Researcher: The target is the protein-export chaperone SecB from Neisseriales: MKIKLIRTFAEEFSLSSLNEDLERDEISFTTFTAASSFSPSRFFIGFNLTLRIEEQNQFAVKYLAEFESDSEATPEVLENNSFVQVNAPAIAYPFLRAFIATIMLNAGYEPPMLPAVNFQALYQKRVSSKNKDNT

The starting design is an 88-residue minibinder: DDDDDDDYEYAARIKVDGDTIDLYIYYDDDDDIATAYFDYDGDELIATYNVRDETLRVRDSDDDEVDIPATLEIPIIYLILRKVRRDR

A model of the two together, with the target as the first chain:
């Protein structure tokens, strides 16, 4: 399988004030995949990230990367293919890091130091868990 | 003189894939090593981050090395690096 990055974009993002000193999550991070409804060979990798900024602010983003594949992006492929689950996030994540750093800097905040990530390890854990839970 | 357990400080609450994790961090600026303690998926885990070589290793209570998902690794290293920056 071959994949090509087409574009990245923030579907939505916000920087907002928090009014209370409530017990809130300092950081929240998830990833997901989605098929394109208009092209059978395209798919998205998505990141949902929320960061607490300087105690009283929160940054949130839903960041997407669109990929073209040389084959059909079926639900089975999206869930089980390593190019989708490892290579695509590995290509997209540096763009998310750069987006966040740029937004925070231009908004007058210290850019967060988001680390490099090994998406191969994440994929192997998902595959092992599903194989153990076959009922 | 090995009283490292007394130096852990509450660092943050994080949310990863529906799990809520309370993270405790100690940073040793002499060795440039940070250690994070947290409960995850029913286990007590200790993550050790070497700031100089940028490596994270995670061990369970039996001192066995384990893997954690990227969605947990990113928040942990982010909070470690923020503490290192504040303490320098």
């Amino acid at each position: 399988m071959k994949i090509k990055l087409i574009r990245t974009f923030a579907e939505e993002f916000s920087l907002s004030s928090l009014n209370e000193d409530l017990e809130r999550d300092e950081i929240s991070f998830t990833t997901f995949t989605a098929a394109s409804s208009f092209s059978p060979s395209r798919f998205f990798i998505g990141f949902n990230l929320t960061l607490r900024i300087e105690e009283q602010n929160q940054f949130a983003v839903k960041y997407l990367a669109e990929f073209e594949s040389d084959s059909e992006a079926t639900p089975e492929v999206l869930e089980n293919n390593s190019f989708v689950q490892v290579n695509a996030p590995a290509i997209a994540y540096p763009f998310l890091r750069a987006f966040i750093a740029t937004i925070m800097l231009n908004a007058g905040y210290e850019p967060p130091m988001l680390p490099a990530v090994n998406f191969q390890a994440l994929y192997q854990k998902r595959v092992s868990s599903k194989n153990k839970d076959n009922t | 003189d090995d009283d490292d357990d007394d130096d852990y400080e509450y660092a943050a609450r994080i949310k990863v894939d529906g799990d809520t994790i309370d993270l405790y961090i100690y940073y040793d600026d002499d060795d440039d090593i940070a250690t994070a303690y947290f409960d995850y998926d029913g286990d007590e885990l200790i993550a050790t981050y070497n700031v100089r070589d940028e490596t994270l290793r995670v061990r369970d209570s039996d001192d066995d090395e384990v893997d954690i998902p990227a969605t947990l690794e990113i928040p942990i290293i982010y909070l470690i690096l923020r503490k290192v920056r504040r303490d320098r």

Modeller: Every structure and effect on binding here is computed from a predicted complex, not measured.

Researcher: The first round changes the binder's I to R at position 14, a strand residue resting on target I27. What happens?

Modeller: It underperforms the starting design, our reference, in silico. R14 hydrogen-bonds to the backbone of target F29, but binder K15 loses its backbone bond to target I27. The long, charged side chain may disturb the strand pairing.

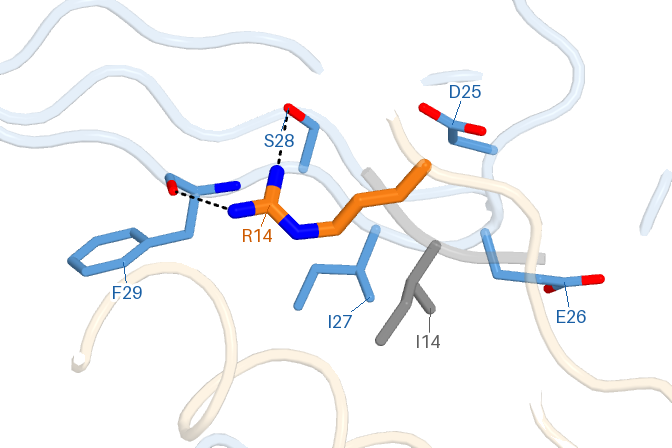
I to R at position 14, with the old side chain gray, the new one orange and target D25 through F29 blue. Only one of the repeated predictions is pictured each time, with dashes for its possible hydrogen bonds; the text follows the consensus of the predictions, so the two can differ.

Researcher: What about D to L at position 17 with Y to W at position 78? Loop residue D17 grazes target F29 and T30, while helix residue Y78 sits against target I27, L51, P112 and L114.

Modeller: Predicted affinity decreases. Neither new residue can be placed reliably, so the contacts offer no explanation.

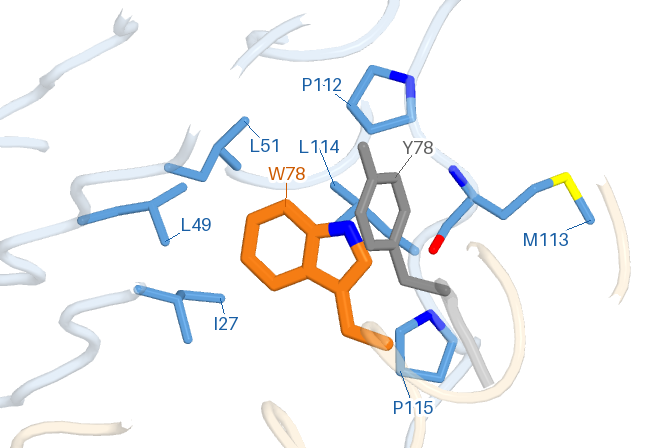
Y to W at position 78, near target I27, L51, P112 and L114.

Researcher: And I to T at position 74? This helix residue touches target F29, Y93, P115 and V117.

Modeller: That is expected to hurt. T74 keeps the other contacts but loses target Y93. A smaller, polar side chain probably fills this hydrophobic patch less well.

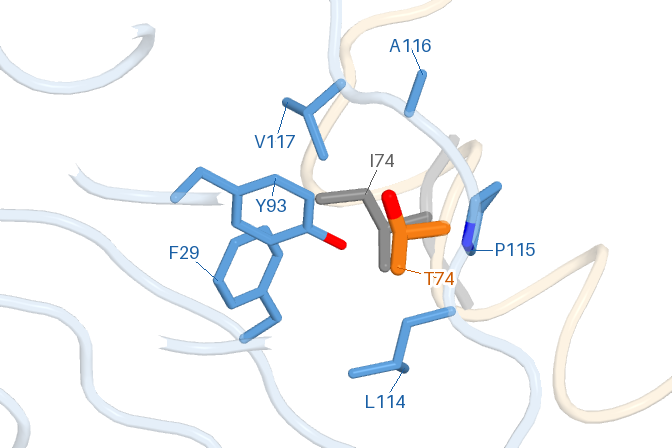
I to T at position 74, with target F29, Y93, P115 and V117.

Researcher: Binder T71, early in the helix, lies against target F29 and T30. How does T to D at position 71 fare?

Modeller: Predicted affinity is about the same, and the reference stays. D71 keeps those contacts and adds hydrogen bonds to target T31, whose benefit may be offset by the cost of taking a carboxylate out of water.

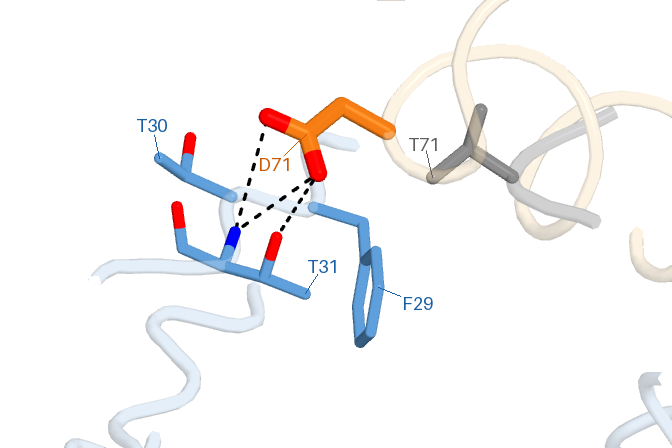
T to D at position 71, beside target F29, T30 and T31.

Researcher: Next is A to R at position 11, a strand residue with no stable target contact. What is predicted?

Modeller: It outperforms the reference in silico and replaces it. R11 lies against target R24, and binder Y10 gains a hydrogen bond to target D25. These contacts may outweigh the repulsion between neighbouring arginines.

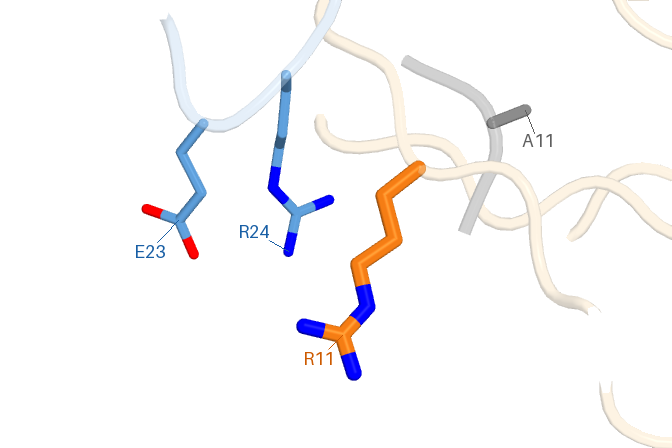
A to R at position 11, near target E23 and R24.

Researcher: In this reference, binder R86, late in the helix, forms salt bridges with target D25 and E55. What does R to N at position 86 do?

Modeller: It is predicted to impair binding. N86 makes no lasting contact, and binder K15 loses its backbone bond to target F29. Short, neutral asparagine probably cannot replace a positive charge reaching those acids.

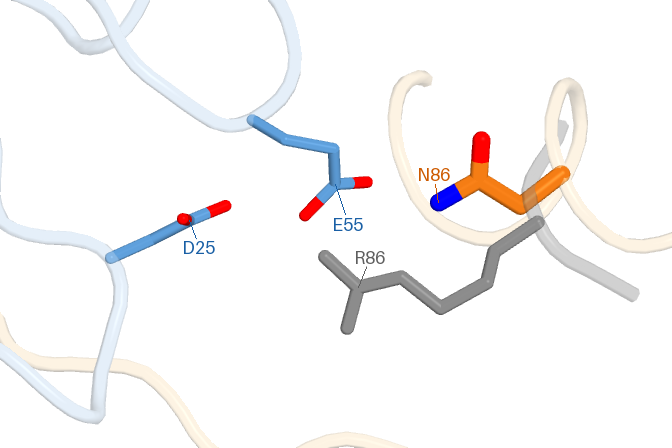
R to N at position 86, with target D25 and E55.

Researcher: How about L to M at position 79, where the helix touches target I27?

Modeller: Predicted affinity falls, although M79 reaches target D25 and E26 as well as I27. The contacts don't explain this, though methionine's flexibility may carry a cost.

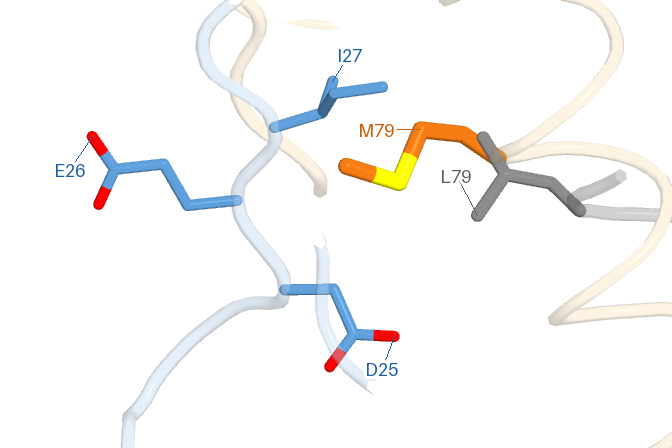
L to M at position 79, beside target D25, E26 and I27.

Researcher: Binder K15 pairs its backbone with target I27 and F29, touches S28 and forms a salt bridge with E26. What follows from K to E at position 15?

Modeller: The change is expected to hurt. E15 puts a negative charge beside target E26, and the backbone bond to F29 disappears. Turning attraction into repulsion probably loosens the strand pairing.

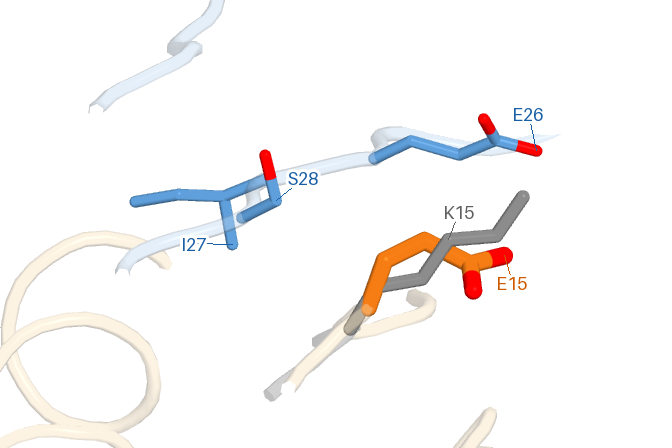
K to E at position 15, with target E26, I27 and S28.

Researcher: And D to A at position 67, a loop residue with no persistent target contact in the reference?

Modeller: Predicted affinity increases, and this becomes the reference, with R11 retained. A67 rests on target K125, while binder R82 gains a salt bridge with target E55. A small, nonpolar residue may let the loop settle against the target's helix.

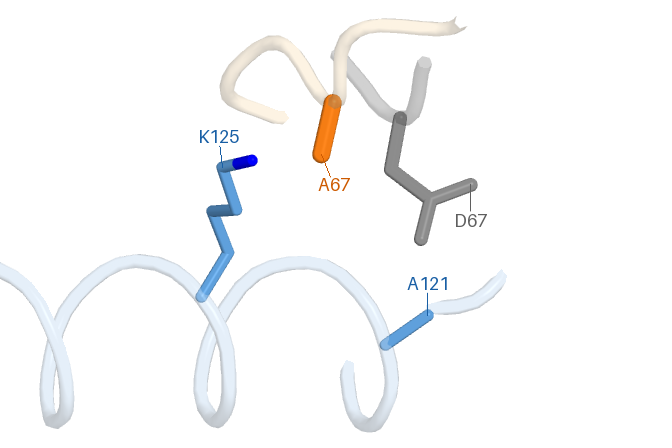
D to A at position 67, near target A121 and K125.

Researcher: This round combines I to Q at position 77 and L to M at position 81. These helix residues touch target P115 and M113, respectively. How does it do?

Modeller: The pair underperforms in silico. Q77 still meets target P115, but M81 has no stable contact, and salt bridges to target E55 and E110 are lost. Either change could be unsettling the helix's fit.

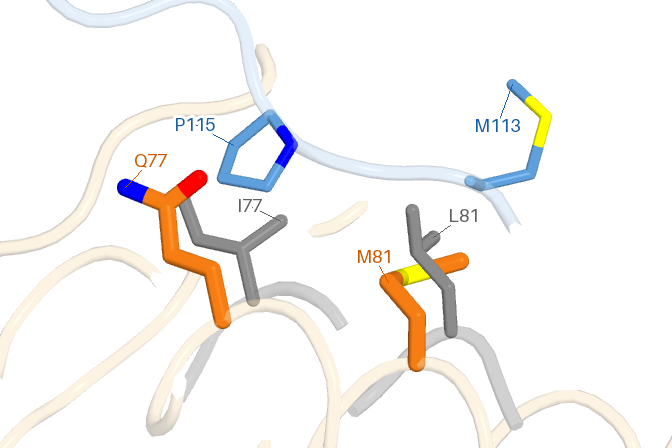
I to Q at position 77 and L to M at position 81, with target M113 and P115.

Researcher: What about Y to W at position 78 alone? Y78 now touches target I27, L51 and L114 and hydrogen-bonds to the backbone of R52.

Modeller: Predicted affinity drops sharply. W78 contacts target I27, L49, L114 and P115, giving up L51 and the hydrogen bond, and binder L81 comes off target M113. The pocket seems to suit tyrosine's size and hydroxyl better than a bulkier ring.

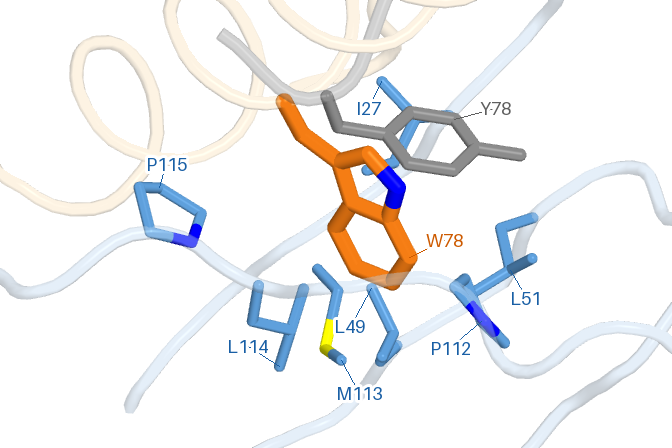
Y to W at position 78, among target I27, L49, L51, L114 and P115.

Researcher: Next come Y to K at position 10 and R to F at position 82. Loop residue Y10 hydrogen-bonds to target D25. Helix residue R82 bridges target D25 and E55, touches R52 and bonds to the E54 backbone. What is the result?

Modeller: Together they are predicted to impair binding severely. Both new residues are too uncertainly placed to interpret. Losing R82's charge pairing is a plausible cause, but its effect cannot be separated from losing Y10.

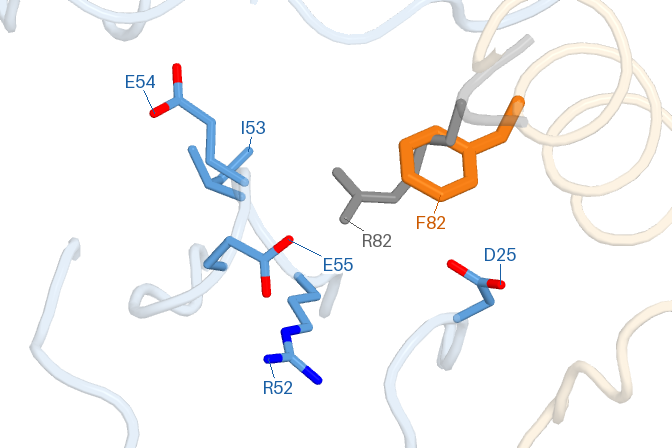
R to F at position 82, near target D25, R52, E54 and E55.

Researcher: Binder R85, on the helix, forms a salt bridge with target E110 and leans on M113. What of R to L at position 85?

Modeller: It performs about equally in silico, so the reference stands. L85 loses the salt bridge but still touches target M113, suggesting that nonpolar contact is enough here.

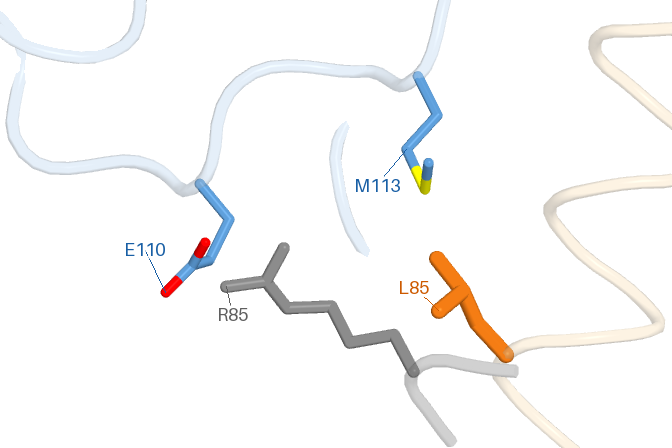
R to L at position 85, with target E110 and M113.

Researcher: And I to M at position 77, where isoleucine sits on target P115?

Modeller: That is expected to hurt a great deal. M77 still touches P115, but binder R82 loses its bridge to target E55, and binder K15 its hydrogen bond to target S28. Isoleucine's branched shape may seat the helix in a way that flexible methionine or glutamine cannot.

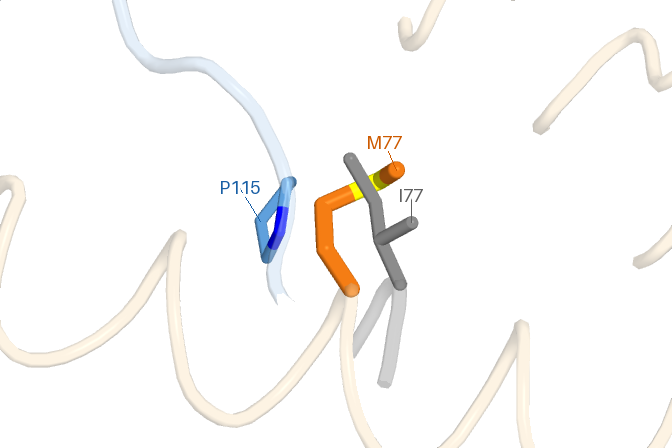
I to M at position 77, against target P115.

Researcher: What happens with I to L at position 14 plus R to Y at position 86? I14 now only brushes target I27, while R86 pairs with target D25 and E55.

Modeller: The design underperforms by a wide margin in silico. L14 rests on target I27, but Y86 finds no steady partner, and binder Y10 and R11 lose contacts. The missing salt bridges probably contribute, as with asparagine, though L14 may share responsibility.

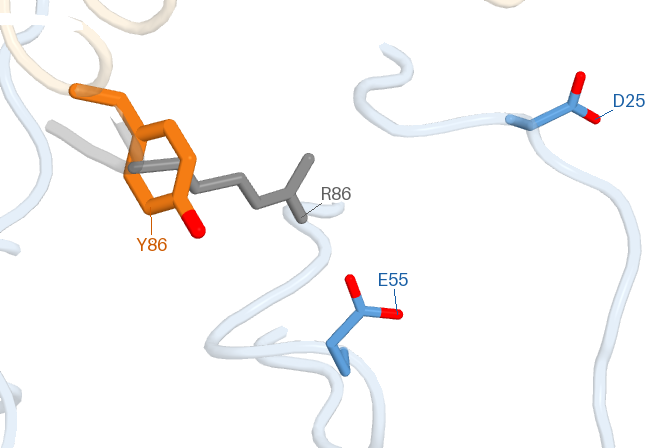
R to Y at position 86, near target D25 and E55.

Researcher: Another round pairs D to F at position 22 with R to H at position 86. D22, on the second strand, has a salt bridge to target R24, and R86 has its bridges to target D25 and E55. How does that go?

Modeller: Predicted affinity decreases steeply. Neither new residue holds a target contact. Removing complementary charges at both sites is the likely cause, with each one's share unknown.

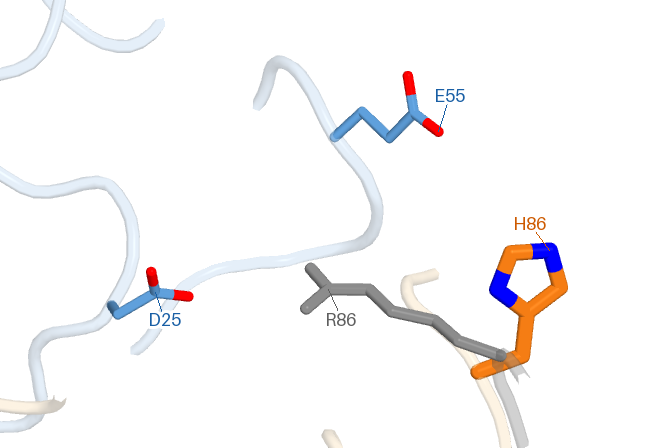
R to H at position 86, with target D25 and E55.

Researcher: How about T to N at position 71 with E to Y at position 73? On the helix, T71 touches target F29, T30 and T31, and E73 skims target V117 and L122.

Modeller: The pair is predicted to improve binding and joins the reference. N71 touches only target F29, while Y73 lies against V117 and L122. An aromatic ring plausibly suits that hydrophobic surface better than glutamate, but neither change is assessed alone.

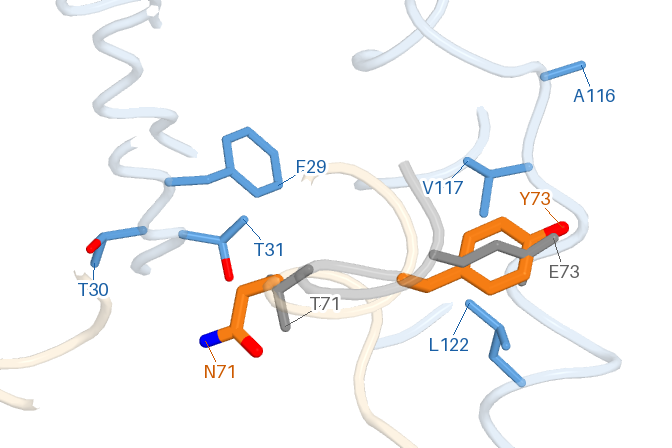
T to N at position 71 and E to Y at position 73, with target F29, T30, T31, V117 and L122.

Researcher: And R to T at position 57, on the fifth strand, with no regular target contact?

Modeller: It underperforms in silico. T57 has no stable contact either, and binder Y78 gains one with target P112, so the contacts leave this unexplained.

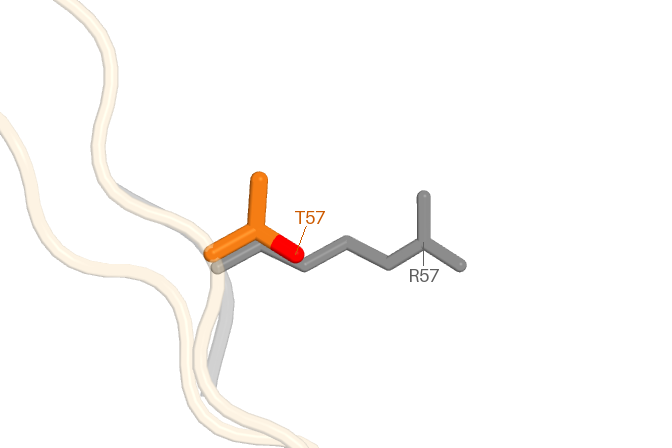
R to T at position 57, with no target residue close enough to draw.

Researcher: Which design comes out best overall?

Modeller: The one carrying A to R at position 11, D to A at position 67, T to N at position 71 and E to Y at position 73. It far outperforms the start in silico, with a confidently predicted interface: DDDDDDDYEYRARIKVDGDTIDLYIYYDDDDDIATAYFDYDGDELIATYNVRDETLRVRDSDDDEVAIPANLYIPIIYLILRKVRRDR

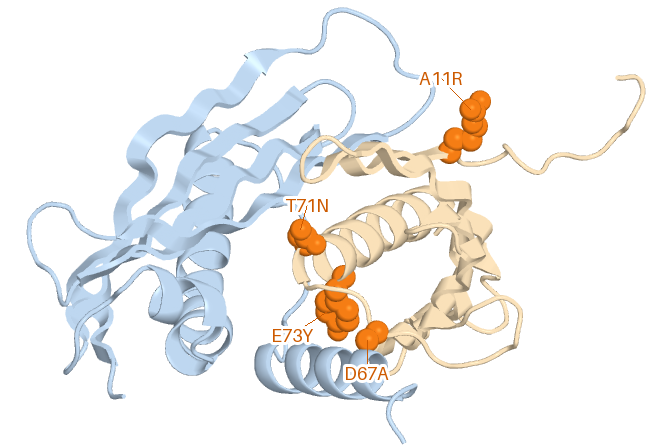
The final complex, with the target pale blue, the binder pale orange and side chains that differ from the start as orange spheres.

Researcher: What does this target want from a binder?

Modeller: The predictions favor a strand and a helix working together. On the strand, binder R13 and K15 pair their backbones with target D25, I27 and F29, and K15 offers a positive charge to target E26. Binder R11 and D22 meet target R24.

On the helix, they favor closely fitted hydrophobic side chains: I74 against target F29 and Y93, I77 on target P115, Y78 by target I27 and L51, and L79 on target I27. Binder R86, and probably R82, should stay positive to meet target D25 and E55. Small A67 is favored near target K125, as is the combination of N71 and Y73, while positions 71 and 85 allow some variety.

They argue against arginine at binder position 14, reversing the charge at 15 or removing it at 86, a small polar residue at 74, tryptophan at 78, and methionine at 77 or 79, even where contacts are kept or added.